A glutamate projects from a helix of the target, its negative charge right beside a patch of mostly nonpolar side chains. The target is a bacterial toxin of the type II toxin-antitoxin RelE/ParE family, and the binder is a nanobody. All structures and binding effects here are computed predictions, not experimental findings.

Target sequence: MKLVIVPPALAELQDAADHYALQGGIKLGADFVAEFERVANLLLTIPQLGSPAHGARRYFMSKFPYCVIYQVIPDEVRILAVAHQRRRPGYWRGRNTKI

Starting nanobody: QVQLVESGGGLVQAGGSLRLSCAASGSTFTPQEEGWYRQAPGKERELVAAIRVLSGVTYYADSVKGRFTISRDNAKNTVYLQMNSLKPEDTAVYYCAAKLFGDTELYWGQGTQVTVSS

Structure prediction before any mutation:
Amino acid sequence: MKLVIVPPALAELQDAADHYALQGGIKLGADFVAEFERVANLLLTIPQLGSPAHGARRYFMSKFPYCVIYQVIPDEVRILAVAHQRRRPGYWRGRNTKI
Amino acid sequence: QVQLVESGGGLVQAGGSLRLSCAASGSTFTPQEEGWYRQAPGKERELVAAIRVLSGVTYYADSVKGRFTISRDNAKNTVYLQMNSLKPEDTAVYYCAAKLFGDTELYWGQGTQVTVSS
């Protein structure tokens, strides 16, 4: 099973890491990325771990006020968003299946 | 199907430079870590340099620190190894490798020969 991060989600991940680096130093930004990596590995192991959310699944990060929005398709976990929990639920609709 | 393809190897005089490239093709997946390993005849394969894809954090073996630089062009899905101040002891087959999220697979390229003459 493979991990795919769609471009808008990659941008959100990078923006969040930059935010924490500016706020709390380079280590805090790296900690954000490391926590995302831990969650990504967990979801590849247990794809149904997140709860259903607006046509996808949602998993809250334990150390940061963000959630990972993803879908499971054959042989793939696709990351649709890395969303601050204050964002409107479902704003990422339209990033999944376009065909 | 993922393919890793190395290029840039060859014969160079001591003190010279080479740049190795490793391109990944055939997939949109995101690796967790990419790196360069080398194996001299009769020796075990050793890690030379690595980069964490999402964070950009790098690692270097002590024997190459200050002489080699790993970098990644995310748009081209290509990782590079810039090798400067080459020594005969750097002579080896150099392999590109990728560690995937989900962590049961390490993908290898076929290797490229680097030969440093004195």

Numbering is sequential along each chain, rather than by an antibody scheme. The glutamate is the target's Glu37, and the site spans its helix, a second helix and the N-terminal strand. The nanobody approaches with three loops: CDR1 (including positions 28 to 32), CDR2 (52 to 57) and CDR3 (99 to 106). Each variant changes the incumbent, the best nanobody so far.

## Variant 1: positions 32 and 106

The first variant has glutamate in place of Gln32, which only grazes the target's Glu37 and Asn41, and proline in place of Leu106, which makes no lasting contact. Computed binding goes up, and this becomes the incumbent. Glu32 hydrogen-bonds to the target's Asn41, and the binder's Phe29 now reaches target Val4. A carboxylate is a good acceptor for an asparagine amide, though Pro106 may contribute from outside the interface.

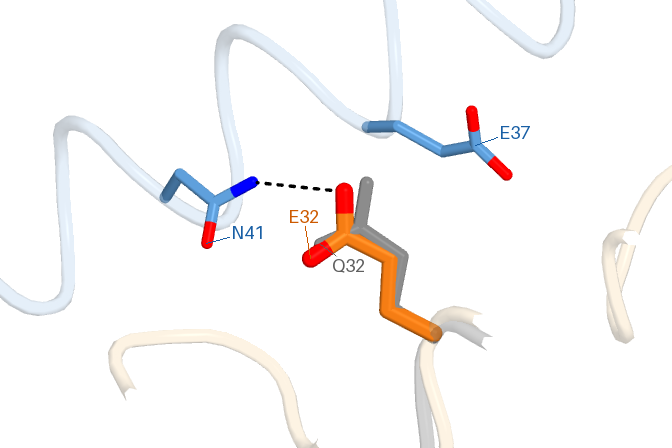
Glutamate in place of Gln32 near target Glu37 and Asn41, with the old side chain gray, the new one orange and target residues blue. Throughout, dashed lines are the polar contacts of just the one model drawn; the text counts only contacts that most of the models share.

## Variant 2: positions 54 and 101

Histidine goes in place of Leu54, which rests against the target's Ile5, Leu13 and Phe36, and asparagine in place of Phe101, which covers target Leu3, Glu37 and Ala40. The pair is strongly disfavored by the calculation, and no reliable complex emerges. Both changes put polar groups against largely nonpolar surface, probably a poor exchange.

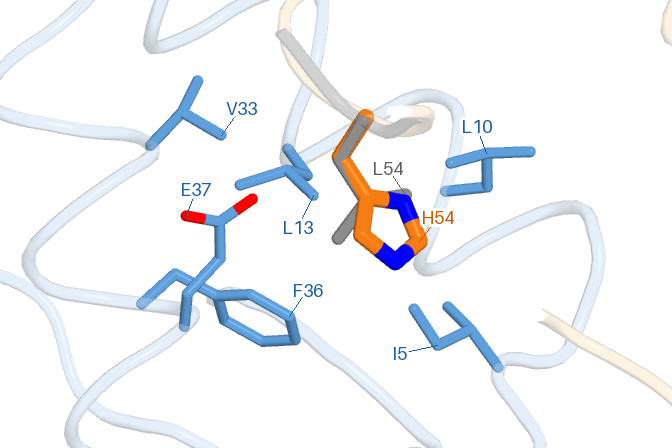
Histidine in place of Leu54, overlaid on the incumbent's pose near target Ile5, Leu13 and Phe36.

## Variant 3: positions 101 and 102

Next come aspartate in place of Phe101, the ring over target Leu3, Glu37 and Ala40, and asparagine in place of Gly102, whose backbone hydrogen-bonds to target Asn41. Computed binding goes down sharply. The nanobody docks differently, and neither new residue holds a contact. Aspartate offers little nonpolar surface and would plausibly be repelled by Glu37.

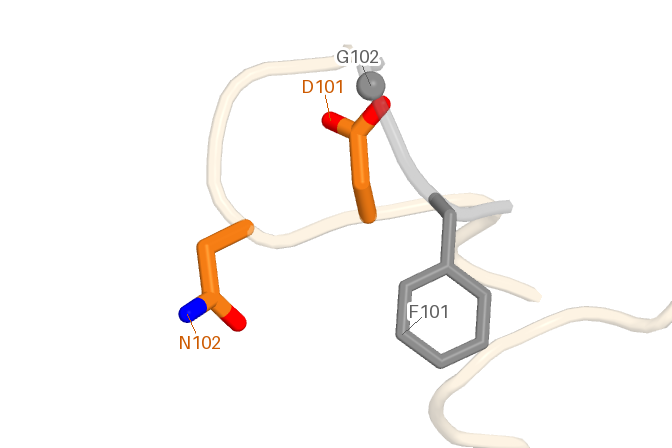
Aspartate in place of Phe101 and asparagine in place of Gly102, with the old binder overlaid on the new pose.

## Variant 4: positions 30 and 52

This variant carries valine in place of Thr30, which shares a backbone hydrogen bond with target Leu3, and histidine in place of Arg52, which forms a salt bridge with target Glu37. It is far inferior by the score, and its placement is uncertain. Histidine is shorter than arginine and mostly neutral, so losing the charge pair may be part of the cost.

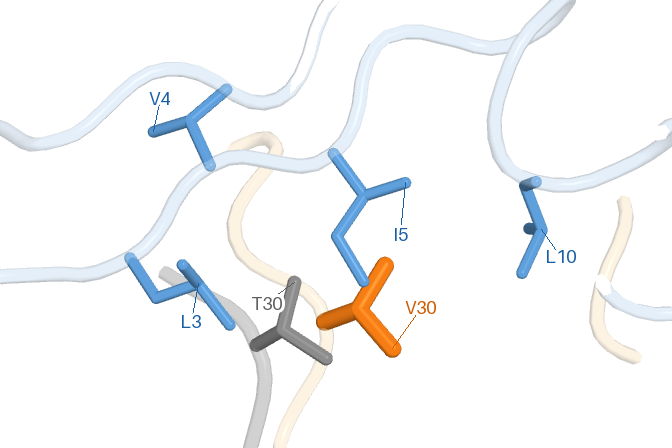
Valine in place of Thr30, near target Leu3, Val4 and Ile5.

## Variant 5: positions 30 and 101

Valine in place of Thr30, the backbone partner of target Leu3, now accompanies tryptophan in place of Phe101, which lies on target Leu3, Glu37 and Ala40. The combination is computed to be unfavorable. Trp101 keeps those neighbors and adds target Asn41, but Val30 has no stable contact, and the binder's Phe29 leaves target Lys2 and Val4. CDR1 appears to loosen from the strand, and either change could be responsible.

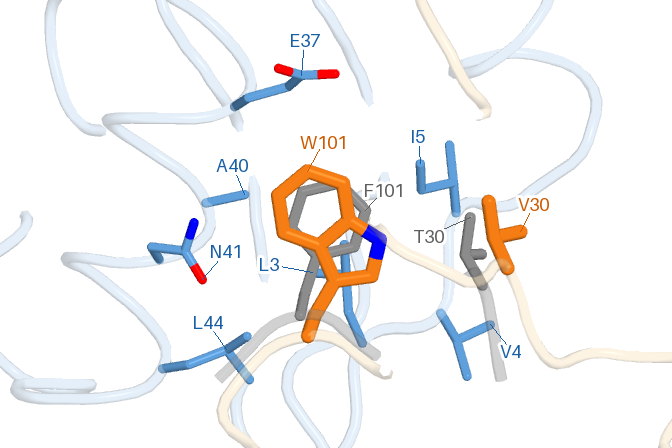
Tryptophan in place of Phe101 and valine in place of Thr30, near target Leu3, Glu37, Ala40 and Asn41.

## Variant 6: positions 32 and 101

Here isoleucine stands in place of Glu32, the hydrogen-bond partner of target Asn41, and histidine in place of Phe101, over target Leu3, Glu37 and Ala40. Computed binding goes down steeply, with no dependable pose. Isoleucine's side chain cannot hydrogen-bond, and histidine's ring may be too polar for this patch.

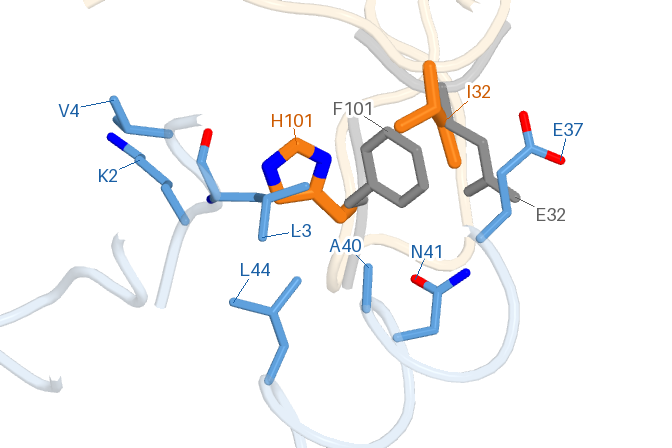
Histidine in place of Phe101 and isoleucine in place of Glu32, overlaid on the incumbent's pose near target Leu3, Glu37 and Asn41.

## Variant 7: positions 55 and 102

The changes are isoleucine in place of Ser55, which touches target Val33, and arginine in place of Gly102, whose backbone bonds to target Asn41. The variant is inferior by the score. Ile55 meets target Ala30 and Val33, and Arg102 lies along target Asn41 and Leu44. However, the pose shifts, parting the binder's Phe29 from target Lys2 and Val4, and its Phe101 from target Ala40. Added bulk seems to buy local contacts at the expense of the overall fit.

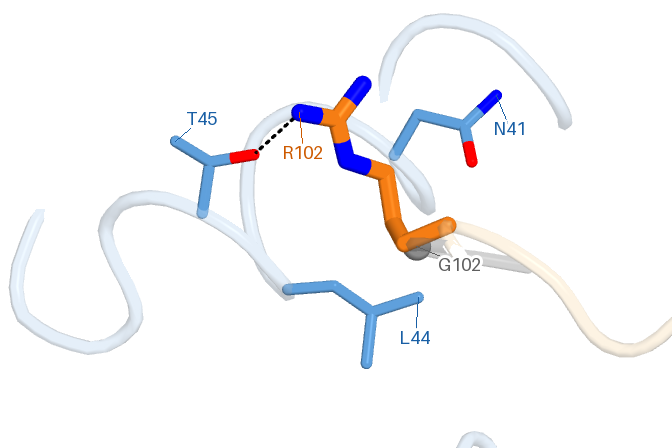
Arginine in place of Gly102, near target Asn41, Leu44 and Thr45.

## Variant 8: positions 29 and 55

Lysine is tried in place of Phe29, which leans on target Lys2 and Val4, with histidine in place of Ser55, next to target Val33. The result is computed to be very unfavorable, and the docking is unresolved. A positive charge beside Lys2 could be costly, as could a larger side chain at 55.

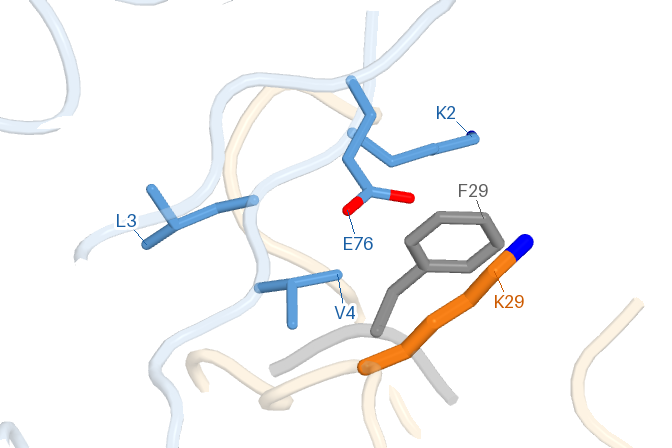
Lysine in place of Phe29, near target Lys2, Val4 and Glu76.

## Variant 9: positions 32 and 54

Leucine in place of Glu32, which bonds to target Asn41, is paired with arginine in place of Leu54, which sits against target Ile5, Leu13 and Phe36. The calculation heavily disfavors this variant and finds no trustworthy pose. Burying arginine's charge among nonpolar residues is likely expensive, and leucine cannot replace the hydrogen bond.

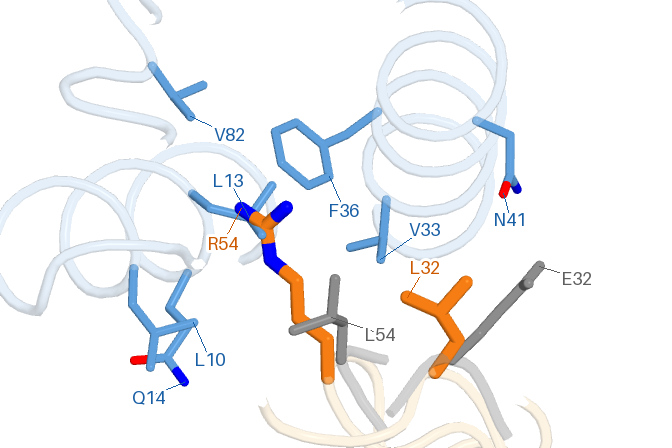
Arginine in place of Leu54 and leucine in place of Glu32, overlaid on the incumbent's pose near target Leu13, Phe36 and Asn41.

## Variant 10: positions 54 and 57

Arginine again goes in place of Leu54, by target Ile5, Leu13 and Phe36, now with isoleucine in place of Val57, which just brushes target Ala30. Computed binding goes far down, and no convincing complex forms. With so mild a second change, suspicion falls on the arginine, though it is not tested alone.

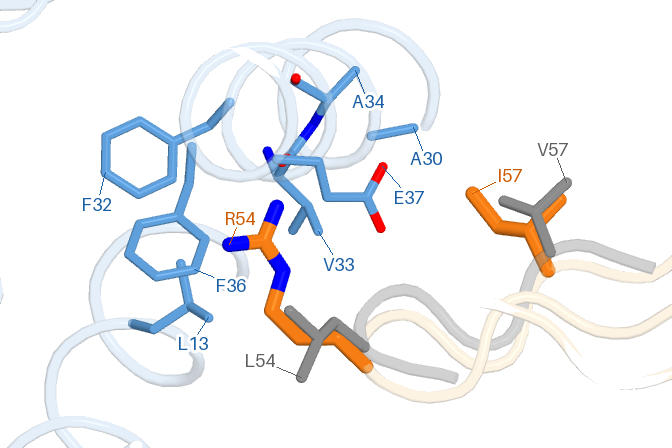
Arginine in place of Leu54 and isoleucine in place of Val57, overlaid on the incumbent's pose near target Leu13, Ala30 and Phe36.

## Variant 11: positions 28 and 30

This variant puts valine in place of Thr28, in glancing contact with target Val4, and tryptophan in place of Thr30, backbone-bonded to target Leu3. Computed binding is about level, so the incumbent stays. Val28 makes no lasting contact, while Trp30 settles against target Ile5 and Leu10. New nonpolar packing may offset the lost backbone bond.

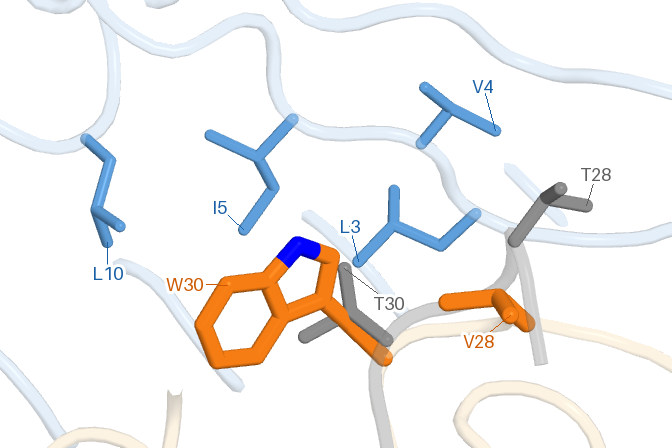
Tryptophan in place of Thr30 and valine in place of Thr28, near target Val4, Ile5 and Leu10.

## Variant 12: positions 29 and 52

Tyrosine in place of Phe29, which contacts target Lys2 and Val4, comes with serine in place of Arg52, the charge partner of target Glu37. The pair is disfavored by the calculation. Tyr29 preserves both contacts, but Ser52 hardly reaches Glu37, and the binder's Phe101 slips off target Ala40. The missing salt bridge is the likelier cause.

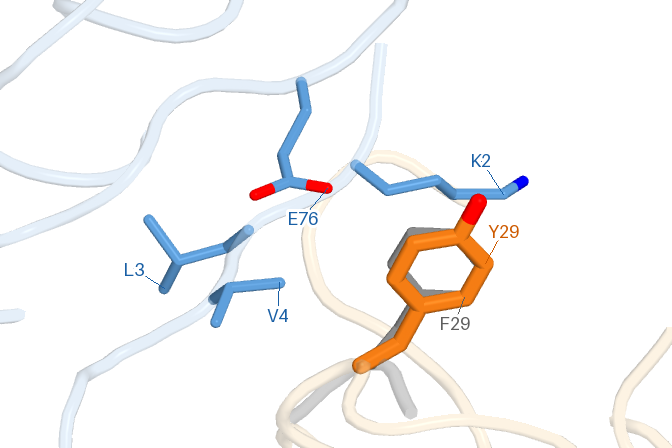
Tyrosine in place of Phe29, near target Lys2, Val4 and Glu76.

## Variant 13: positions 29 and 32

Methionine goes in place of Phe29, on target Lys2 and Val4, and leucine in place of Glu32, bonded to target Asn41. Computed binding goes down. Met29 retains only Lys2, and Leu32 rests on target Glu37 instead. A flexible chain may cover the strand less well than a ring, and the lost hydrogen bond may also matter.

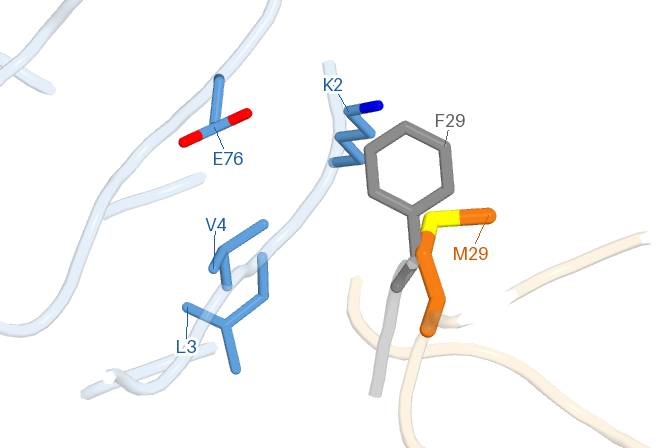
Methionine in place of Phe29, near target Lys2 and Val4.

## Variant 14: positions 31 and 57

The changes are isoleucine in place of Pro31, which has no consistent target contact, and threonine in place of Val57, at the fringe of target Ala30. This variant is much inferior by the score and lacks a reliable pose. The contacts do not explain it, though proline's rigidity may help shape CDR1.

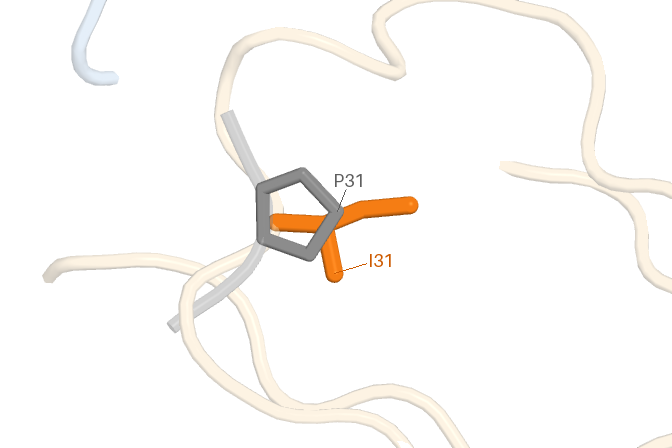
Isoleucine in place of Pro31, overlaid on the incumbent's pose.

## Variant 15: positions 32 and 52

Aspartate in place of Glu32, which bonds to target Asn41, joins phenylalanine in place of Arg52, which pairs with target Glu37. The calculation strongly disfavors them, leaving the placement in doubt. Aspartate keeps the charge but is one carbon shorter and may not reach, while phenylalanine cannot form a salt bridge.

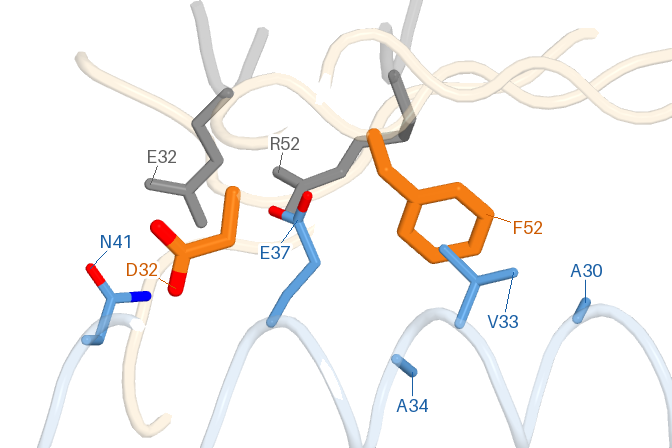
Phenylalanine in place of Arg52 and aspartate in place of Glu32, near target Val33, Glu37 and Asn41.

## Variant 16: positions 32 and 52 again

Aspartate in place of Glu32 returns with proline in place of Arg52, again altering the partners of target Asn41 and Glu37. The outcome is computed to be highly unfavorable, with no credible pose. Proline removes the charge and may also distort CDR2. Aspartate's own effect remains unknown, since both its variants lose the arginine.

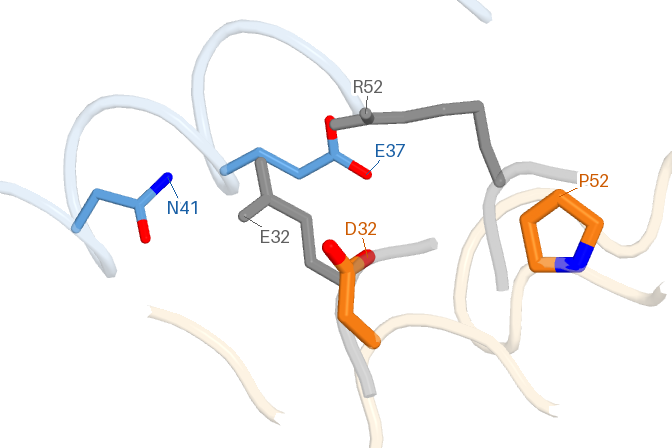
Aspartate in place of Glu32 and proline in place of Arg52, near target Glu37 and Asn41.

## Variant 17: positions 29 and 99

Tyrosine in place of Phe29, against target Lys2 and Val4, is now combined with arginine in place of Lys99, which has no lasting target contact. Computed binding goes up greatly, and the variant becomes the incumbent, carrying both changes forward. Tyr29 touches the same residues as before, and Arg99 stays off the target, so their contacts do not explain the gain. Arginine might stabilize CDR3, or the hydroxyl might suit the strand's polar surroundings, but neither change is isolated.

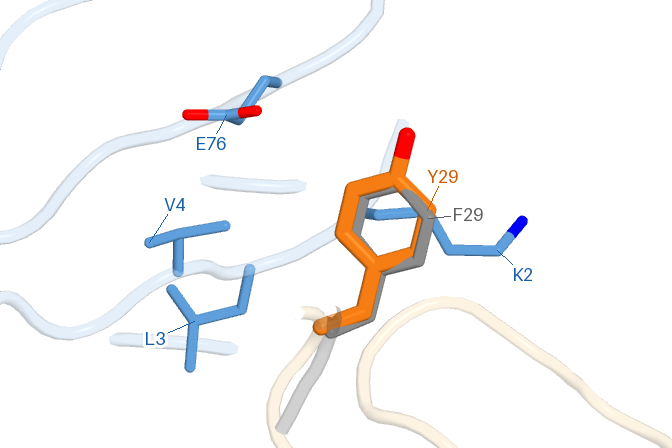
Tyrosine in place of Phe29, beside target Lys2, Val4 and Glu76.

## Variant 18: positions 101 and 102

Leucine goes in place of Phe101, which in the new incumbent covers target Leu3, Glu37, Ala40 and Asn41, and glutamine in place of Gly102, which skims target Met1, Asn41 and Leu44. The variant is far inferior by the score, and no clear docking emerges. Leucine may lack the ring's breadth, or the loop may need glycine's small size and flexibility.

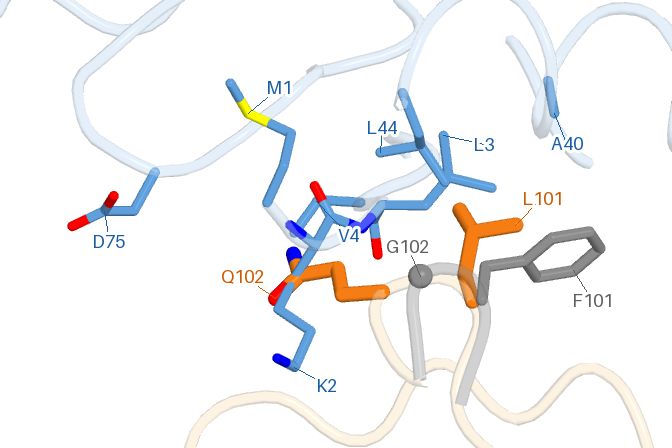
Leucine in place of Phe101 and glutamine in place of Gly102, overlaid on the incumbent's pose near target Met1, Leu3, Ala40 and Leu44.

## What the predictions favor

The best design is variant 17, with Tyr29, Glu32, Arg99 and Pro106. Its computed binding is far superior to that of the start, and its interface is predicted with confidence.

Final nanobody: QVQLVESGGGLVQAGGSLRLSCAASGSTYTPEEEGWYRQAPGKERELVAAIRVLSGVTYYADSVKGRFTISRDNAKNTVYLQMNSLKPEDTAVYYCAARLFGDTEPYWGQGTQVTVSS

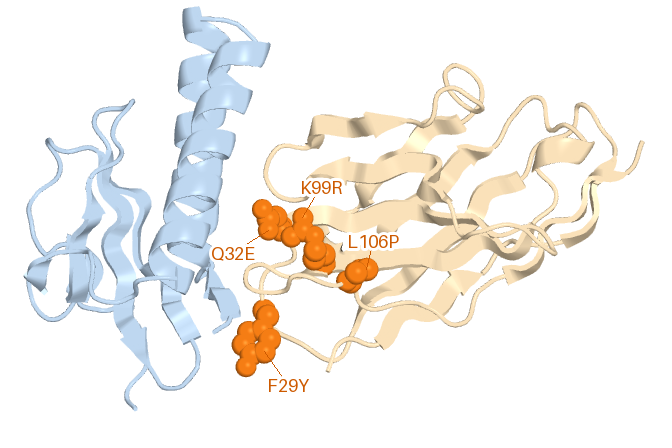
The final complex, with the target pale blue, the binder pale orange and the side chains that differ from the start as orange spheres.

On the target's helix, the predictions favor two long, charged binder side chains: Arg52 for the salt bridge with Glu37, and Glu32 for the hydrogen bond to Asn41. Beside them, they favor nonpolar cover, with Leu54 against target Ile5 and Phe36, and the Phe101 ring across target Leu3, Glu37, Ala40 and Asn41.

Along the target's strand, they favor an aromatic residue at binder position 29, over Lys2 and Val4. The binder's Thr30 hydrogen-bonds to the backbone of target Leu3, although a variant with tryptophan there does about as well. The binder's Asp103, never varied, forms a salt bridge with target Lys2. Arg99 and Pro106 are worth keeping despite having no steady contact.

Because every variant carries two changes, the cautions rest on patterns rather than isolated effects. The predictions argue against polar or charged residues at binder positions 54 and 101, losing Arg52, shortening Glu32 or making it nonpolar, enlarging Ser55 or Gly102, and casually replacing Pro31.